Client: Which surface of the target does the binder cover?

Consultant: The target is a WYL domain-containing protein from Chloroflexota, possibly just one domain of it. The binder covers a patch of strands and neighbouring loops, largely hydrophobic, with some charged side chains.

Client: Here is the target: MVSASEADAIIAEHKVIAVNLRWSRDGRNYRLDAAVLSLESGHMLRLRGFVGRTNRSLAVLFENTPIRKYTVHDRHRDPVSREVIRQPHKHYWDDDWQDKRVYIPDDIRTGDPNEELLDFLAECNIELNGRYLPGTFRELSMP

And here is the starting design, a 63-residue minibinder: SLDEALDELEKALNSKELPEEKKEQRIKSAREFVKEAKKATGEEAEEAKLDAIALFRVAIERQ

Co-folded model of the target and the binder:
Amino acid sequence: MVSASEADAIIAEHKVIAVNLRWSRDGRNYRLDAAVLSLESGHMLRLRGFVGRTNRSLAVLFENTPIRKYTVHDRHRDPVSREVIRQPHKHYWDDDWQDKRVYIPDDIRTGDPNEELLDFLAECNIELNGRYLPGTFRELSMP
Amino acid sequence: SLDEALDELEKALNSKELPEEKKEQRIKSAREFVKEAKKATGEEAEEAKLDAIALFRVAIERQ
């Protein structure tokens, strides 16, 4: 298992994705997956993204360990109240992730998954050597 | 062809003016990445191979 110090060092290194980035449909959800190379150490990693109706996440994984993670959960009030509560929030991947580094982004514009992805890449020092093909996420709004 | 891409990367790294320890570290990382890529099955396996090959090309050019 990678140490917190090693994870921080890898996140700080300049990294590259060699292919175009695009979201793929998975039922009513969307997923993103790409290989990542750290130019300084030669470590090879994965970028994974998920967008669903009630939650979305972005993660950088090294040796199947998420060394950085950004998560958004959609919180609604009870059906009695129709107010949609949109708050800055941080969320953890279940109890197994409580020990992991908590990422609270100062520079990620919350709201649009396309902007969140690009900001997350910048926060993780990942250069995209291909093109980003933005998602429209139309299936999220269908009944 | 993933194995061939790995061989090309190893040759390129061995020809670089890097400390031997750093060459060994990068080769080890690439071998582990190939090992993990070979675990992919089904329709995802081909995409994983192509992504890894593209990444190794960048590694040859920029490392």

Consultant: Every structure and binding effect we discuss is computed, not measured. The binder faces the target with helix 2, helix 3 and the short tail that follows. Each design is compared with the parent, meaning the best design so far.

Client: Binder A30, in helix 2, only grazes target M44. True or false: the A30I variant binds less tightly than the parent.

Consultant: True, it is predicted to bind far less tightly. No reliable binding position emerges. There is probably too little room here for a bulky, branched side chain.

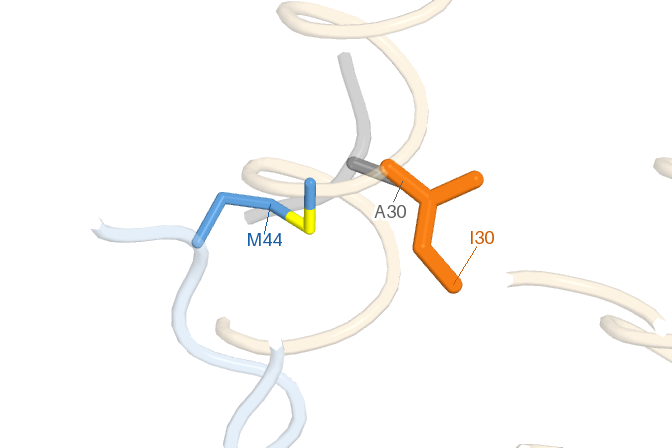
A30I beside target M44, with the old side chain gray, the new one orange and target residues blue. These views use one predicted model apiece and draw its polar contacts as dashes; the text counts only contacts that most of the models share.

Client: Is the binder improved by A30G, at that same spot by target M44?

Consultant: It appears so; predicted binding improves. G30 still only brushes M44, but binder K22 now meets target E40, and binder Q25 meets target S41 and G42. Binder D51 loses target V19, and binder Q63 loses a backbone hydrogen bond to target S38. Removing the methyl group may let helix 2 settle closer. This design becomes the parent.

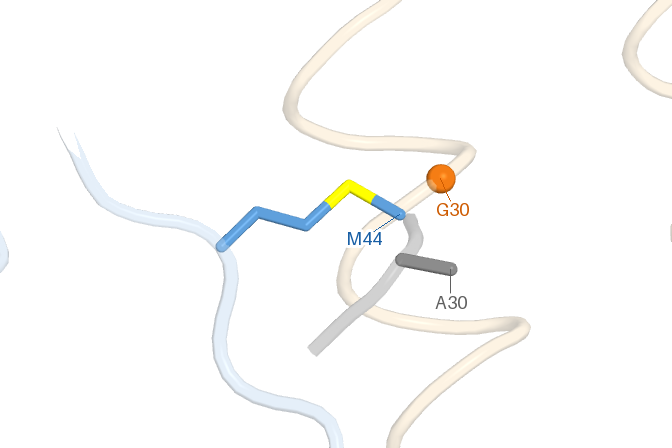
A30G beside target M44.

Client: In the binder's tail, R62 rests on target L39 and forms a salt bridge with target E127, while Q63 skims L39. Say what R62Q/Q63M does to the interaction.

Consultant: It loosens the modelled interaction greatly. Q62 keeps L39 but loses the salt bridge, and M63 finds no lasting contact. The missing charge is a plausible cause, though the two changes cannot be separated here.

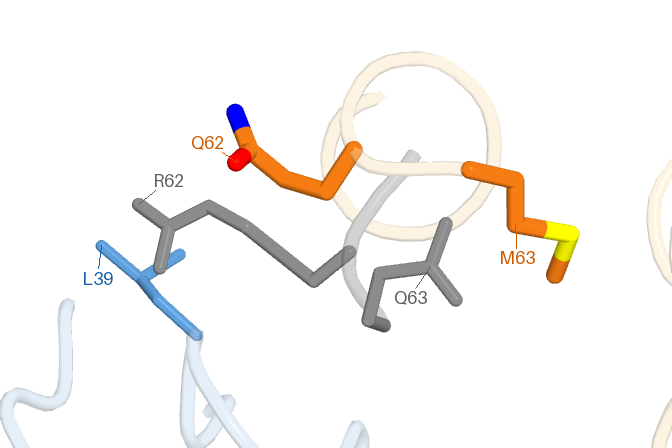
R62Q/Q63M near target L39, with the old binder laid onto the new pose.

Client: Binder A54, in helix 3, sits against target A18. If A54Q were adopted, would it be worth keeping?

Consultant: No, predicted binding declines sharply, and the binder has no dependable placement. Two alanines in contact suggest a close approach, which a long polar side chain would likely obstruct.

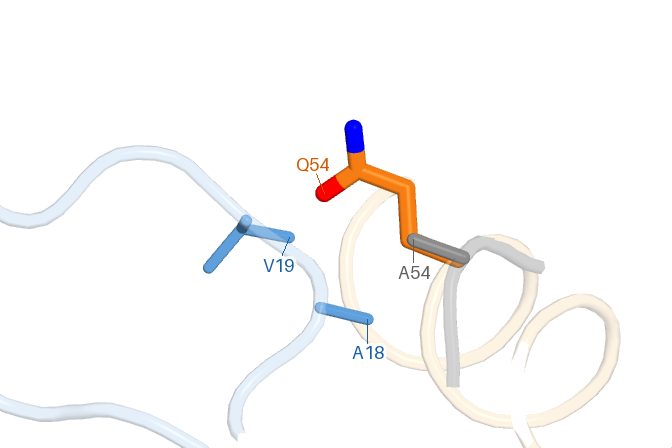
A54Q near target A18 and V19, with the variant laid onto the earlier design's pose.

Client: Binder Q25, in helix 2, lies against target S41, G42 and H43 and hydrogen-bonds to H43. Binder R62 holds target L39 and E127. True or false: Q25G/R62D binds less tightly than the parent.

Consultant: True, by a wide margin in the prediction, which leaves the docking uncertain. Glycine removes a hydrogen-bonding side chain, and aspartate would put a negative charge near E127. Either or both could be responsible.

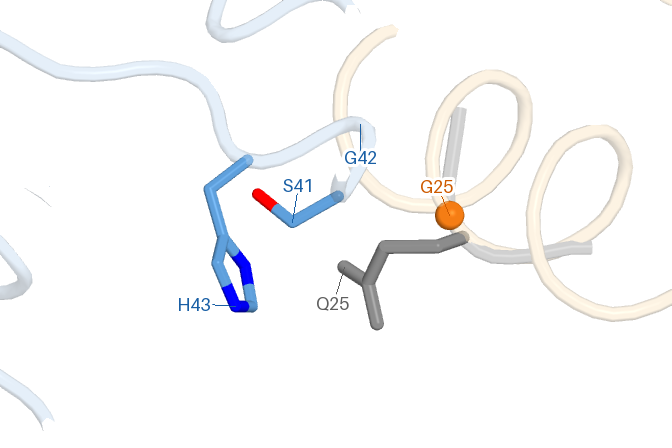
Q25G near target S41, G42 and H43, with the variant laid onto the earlier design's pose.

Client: Back to binder A54 and its contact with target A18. Is the binder improved by A54V?

Consultant: It appears not; predicted binding is much worse, without a convincing bound arrangement. Valine is hydrophobic and only modestly larger, yet it fares poorly just as glutamine does. That points to size more than polarity.

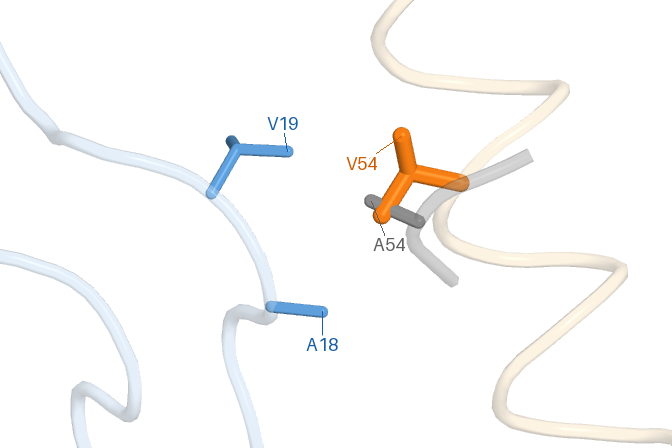
A54V near target A18 and V19.

Client: Binder L55, in helix 3, touches target A35, V36, L37 and M44. Say what L55A does to the interaction.

Consultant: It is expected to loosen it severely, and the model cannot place the binder with confidence. Leucine covers the hydrophobic middle of the site, and alanine presumably leaves a gap there.

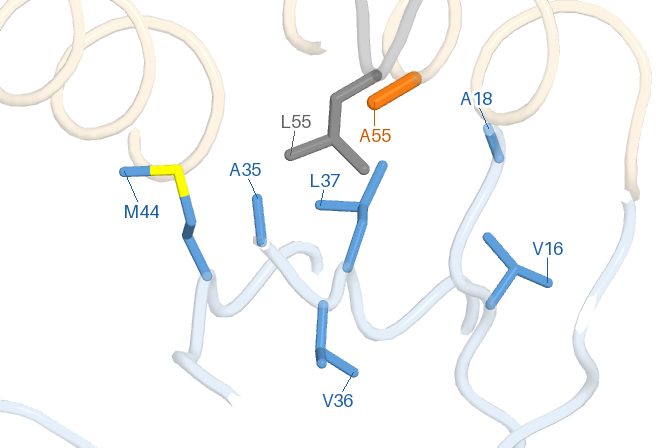
L55A amid target V16, A18, A35, V36, L37 and M44.

Client: Take that same leucine, together with binder Q63 and its faint contact with target L39. If L55I/Q63V were adopted, would it be worth keeping?

Consultant: Yes, computed binding improves. I55 keeps A35, L37 and M44 and trades V36 for A18, while V63 has no stable partner. Binder D51 gains packing against target V19 and A35, though binder K22, Q25 and V58 each shed a contact. Isoleucine may fit the hydrophobic patch better, but neither change can take the credit alone. Both join A30G in the new parent.

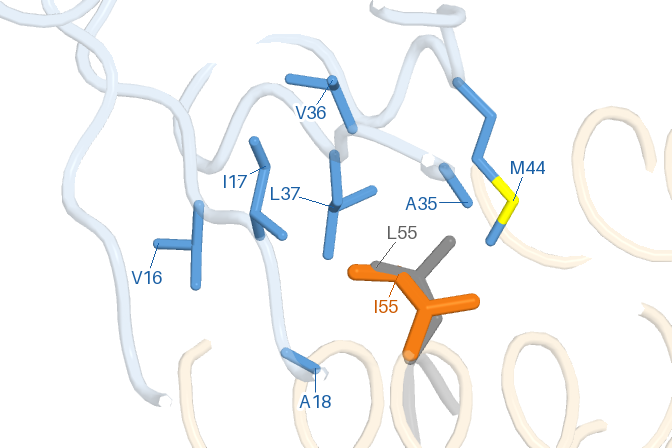
L55I amid target V16, I17, A18, A35, V36, L37 and M44.

Client: Binder V58, further along helix 3, leans on target V16. True or false: V58M binds less tightly than the parent.

Consultant: True, its predicted binding is far weaker, and no trustworthy complex results. Methionine is also hydrophobic, so its extra length is the likely difficulty.

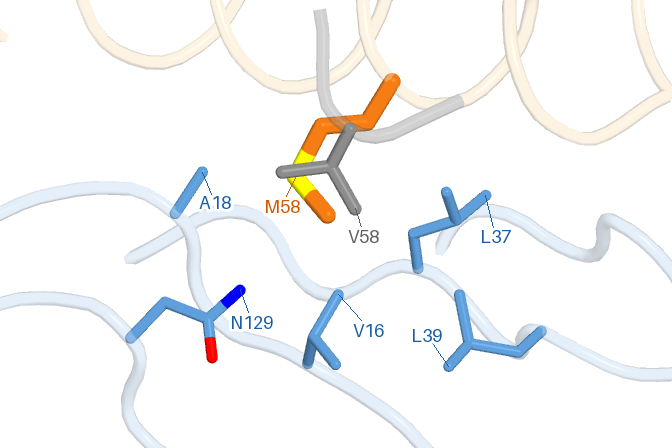
V58M near target V16, A18, L37, L39 and N129.

Client: Binder R26, in helix 2, now hydrogen-bonds to the backbone of target L39. Binder E47, in helix 3, forms a salt bridge with target R22. Is the binder improved by R26W/E47Q?

Consultant: It appears not; modelled binding worsens greatly. W26 lies against target L37, L39 and G42 but lacks the hydrogen bond. Q47 makes no persistent contact, and binder F56 leaves target M44. The added packing apparently cannot replace two polar links, although their separate costs are unknown.

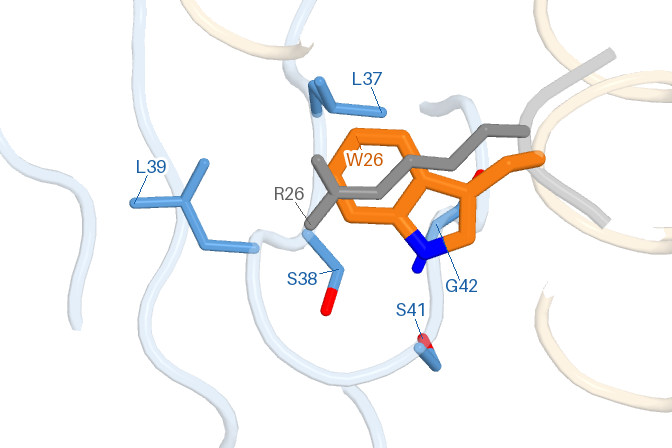
R26W near target L37, S38, L39, S41 and G42.

Client: Binder D51, in helix 3, contacts target V19 and A35 and hydrogen-bonds to the A35 backbone. Say what D51S does to the interaction.

Consultant: Nothing notable; the predicted interaction holds. S51 only just reaches V19, binder I55 loses target A35, and binder F56 loses target M44. The contacts do not explain why this costs so little, but the hydrogen bond seems dispensable. The parent stays.

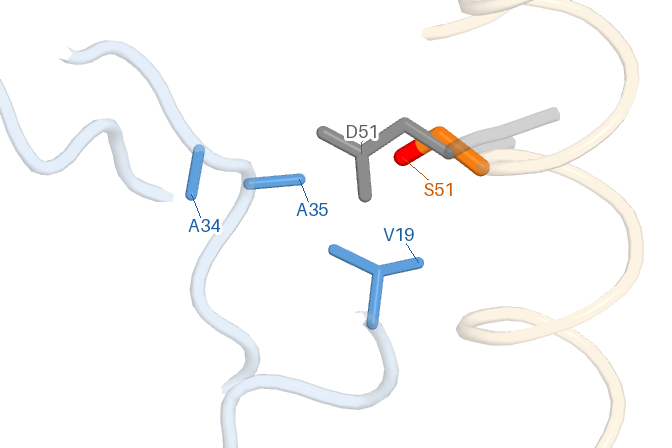
D51S near target V19, A34 and A35.

Client: Binder Q25 now touches target G42 and H43, still hydrogen-bonding to H43, and binder R62 still holds target L39 and E127. If Q25N/R62K were adopted, would it be worth keeping?

Consultant: No, binding is predicted to decline steeply. N25 keeps G42 but swaps H43 for a hydrogen bond to the backbone of target S41. K62 keeps L39 but forms no salt bridge, despite its charge. Binder D51 pairs with target R46 and leaves V19, and binder A54 leaves target A18. Both replacements are shorter, so reach may matter at either position.

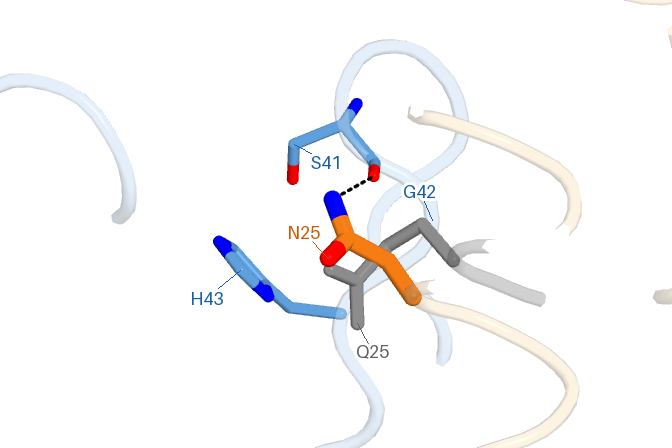
Q25N near target S41, G42 and H43.

Client: Binder F33, in helix 2, covers target A35 and M44. True or false: F33V binds less tightly than the parent.

Consultant: False; predicted binding is roughly equal. V33 retains M44 and gives up A35. Binder D51 gains a salt bridge to target R46, while binder F56 loses M44. A smaller hydrophobic group seems sufficient, but with no gain, the parent keeps F33.

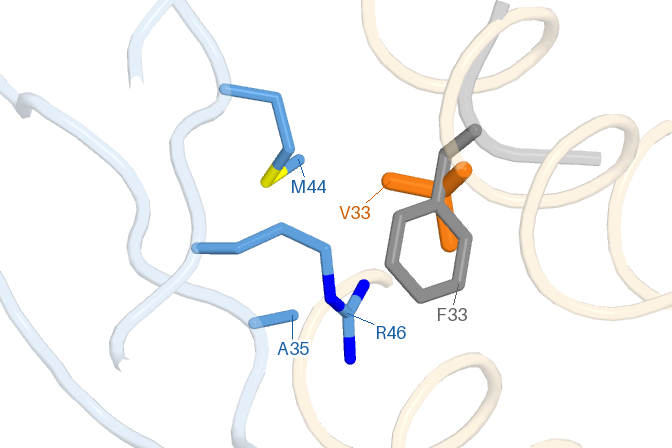
F33V near target A35, M44 and R46.

Client: Binder K22, in helix 2, has no consistent target contact in this parent. Is the binder improved by K22M?

Consultant: It appears not; computed binding worsens. M22 has no consistent contact either, so the contacts offer no explanation. Lysine might provide a loose attraction to the nearby target E40, but that is conjecture.

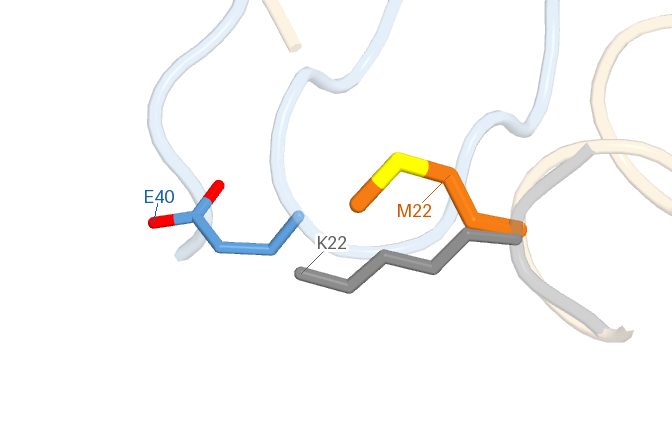
K22M near target E40.

Client: Say what R62N alone does to the interaction, given that this binder arginine touches target L39 and pairs with E127.

Consultant: It loosens it greatly in the prediction. N62 keeps L39 but has no salt bridge. Helix 3 gains some packing, while binder Q25, R26 and S29 all lose contacts with target L39 or G42. This single change shows that the arginine matters, perhaps because its link to E127 steadies the whole binder.

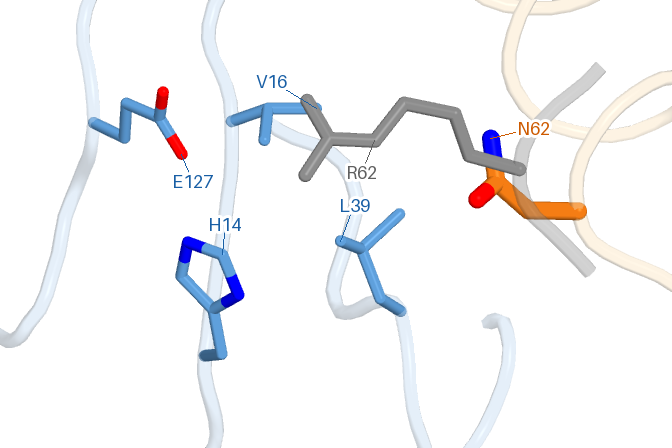
R62N near target H14, V16, L39 and E127.

Client: If R62E were adopted at that same position by target L39 and E127, would it be worth keeping?

Consultant: No, expected binding falls drastically, and the binder's position becomes doubtful. Glutamate cannot form the salt bridge and would probably repel E127.

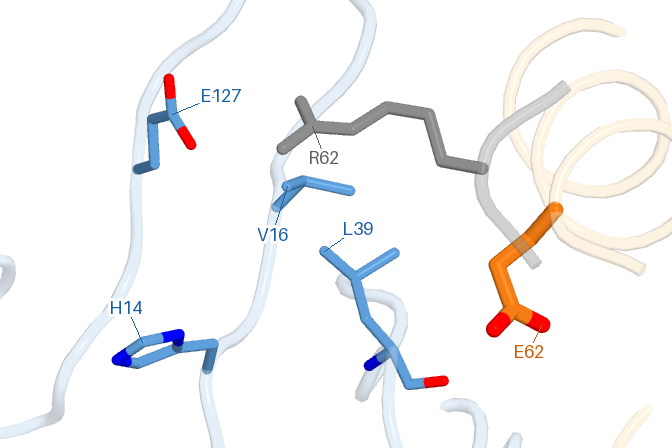
R62E near target H14, V16, L39 and E127.

Client: Return to binder D51, which lies against target V19 and A35 and bonds to the A35 backbone. True or false: D51I binds less tightly than the parent.

Consultant: True, far less tightly according to the model, which finds no credible docking. Serine gives up the hydrogen bond at little cost, so that loss alone is an unlikely cause. A branched, nonpolar side chain may crowd the target's backbone.

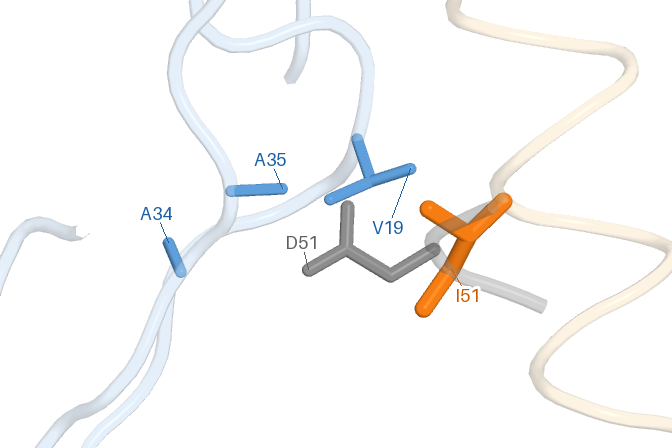
D51I near target V19, A34 and A35.

Client: Is the binder improved by D51E, starting from those same contacts with target V19 and A35?

Consultant: It appears so; predicted binding strengthens. E51 keeps V19, A35 and the backbone hydrogen bond, and adds target A34 and a salt bridge with target R46. Binder I55 loses A35 and binder F56 loses target M44. Aspartate reaches R46 in some other designs without any overall gain, so the advantage may be that the longer glutamate makes all these contacts at once. This change is carried forward.

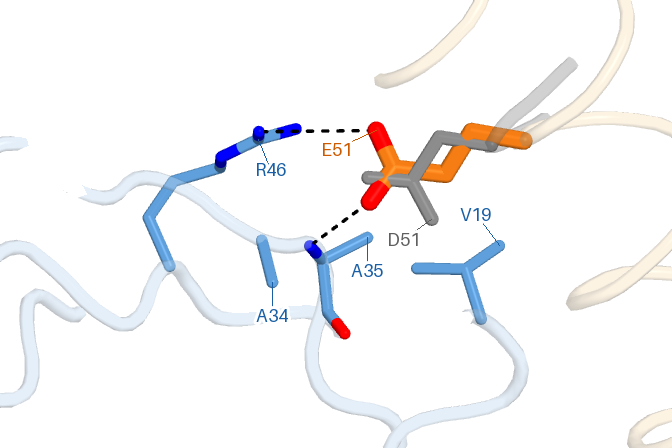
D51E near target V19, A34, A35 and R46.

Client: Which design is best overall?

Consultant: That one, carrying A30G/D51E/L55I/Q63V. It is predicted to bind far better than the starting design, with a confidently modelled interface. Its sequence is: SLDEALDELEKALNSKELPEEKKEQRIKSGREFVKEAKKATGEEAEEAKLEAIAIFRVAIERV

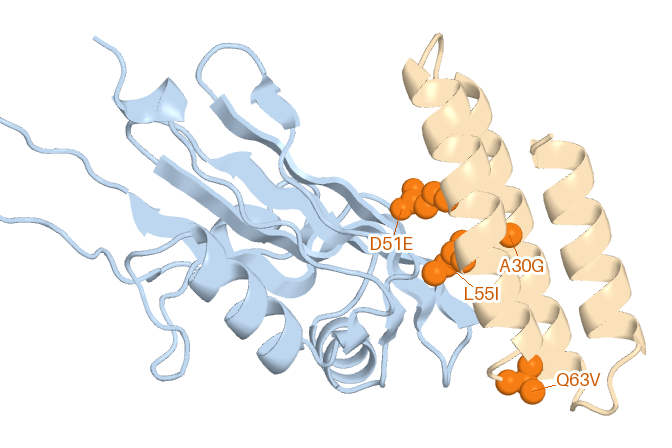
The whole final complex, with the target pale blue, the binder pale orange and the side chains that differ from the start shown as orange spheres.

Client: So what does this target want from a binder?

Consultant: The predictions favor a snug hydrophobic centre with polar links around it. Binder position 55 needs a substantial aliphatic side chain over target A18, L37 and M44, with isoleucine in the best design. Its neighbours do best compact: alanine at 54 against target A18, valine at 58 against target V16, and glycine at 30. Position 33 accepts phenylalanine or valine over target M44.

Around that centre, they favor binder R62 paired with target E127, and binder E51 reaching both target R46 and the A35 backbone. Binder Q25, R26 and S29 hydrogen-bond along the target's L39 to H43 stretch, though none is changed on its own. Lysine is preferred over methionine at binder position 22.

They disfavor extra bulk at binder positions 30, 54 and 58, alanine at 55, isoleucine at 51, and giving up the arginine at 62 for a neutral or acidic side chain.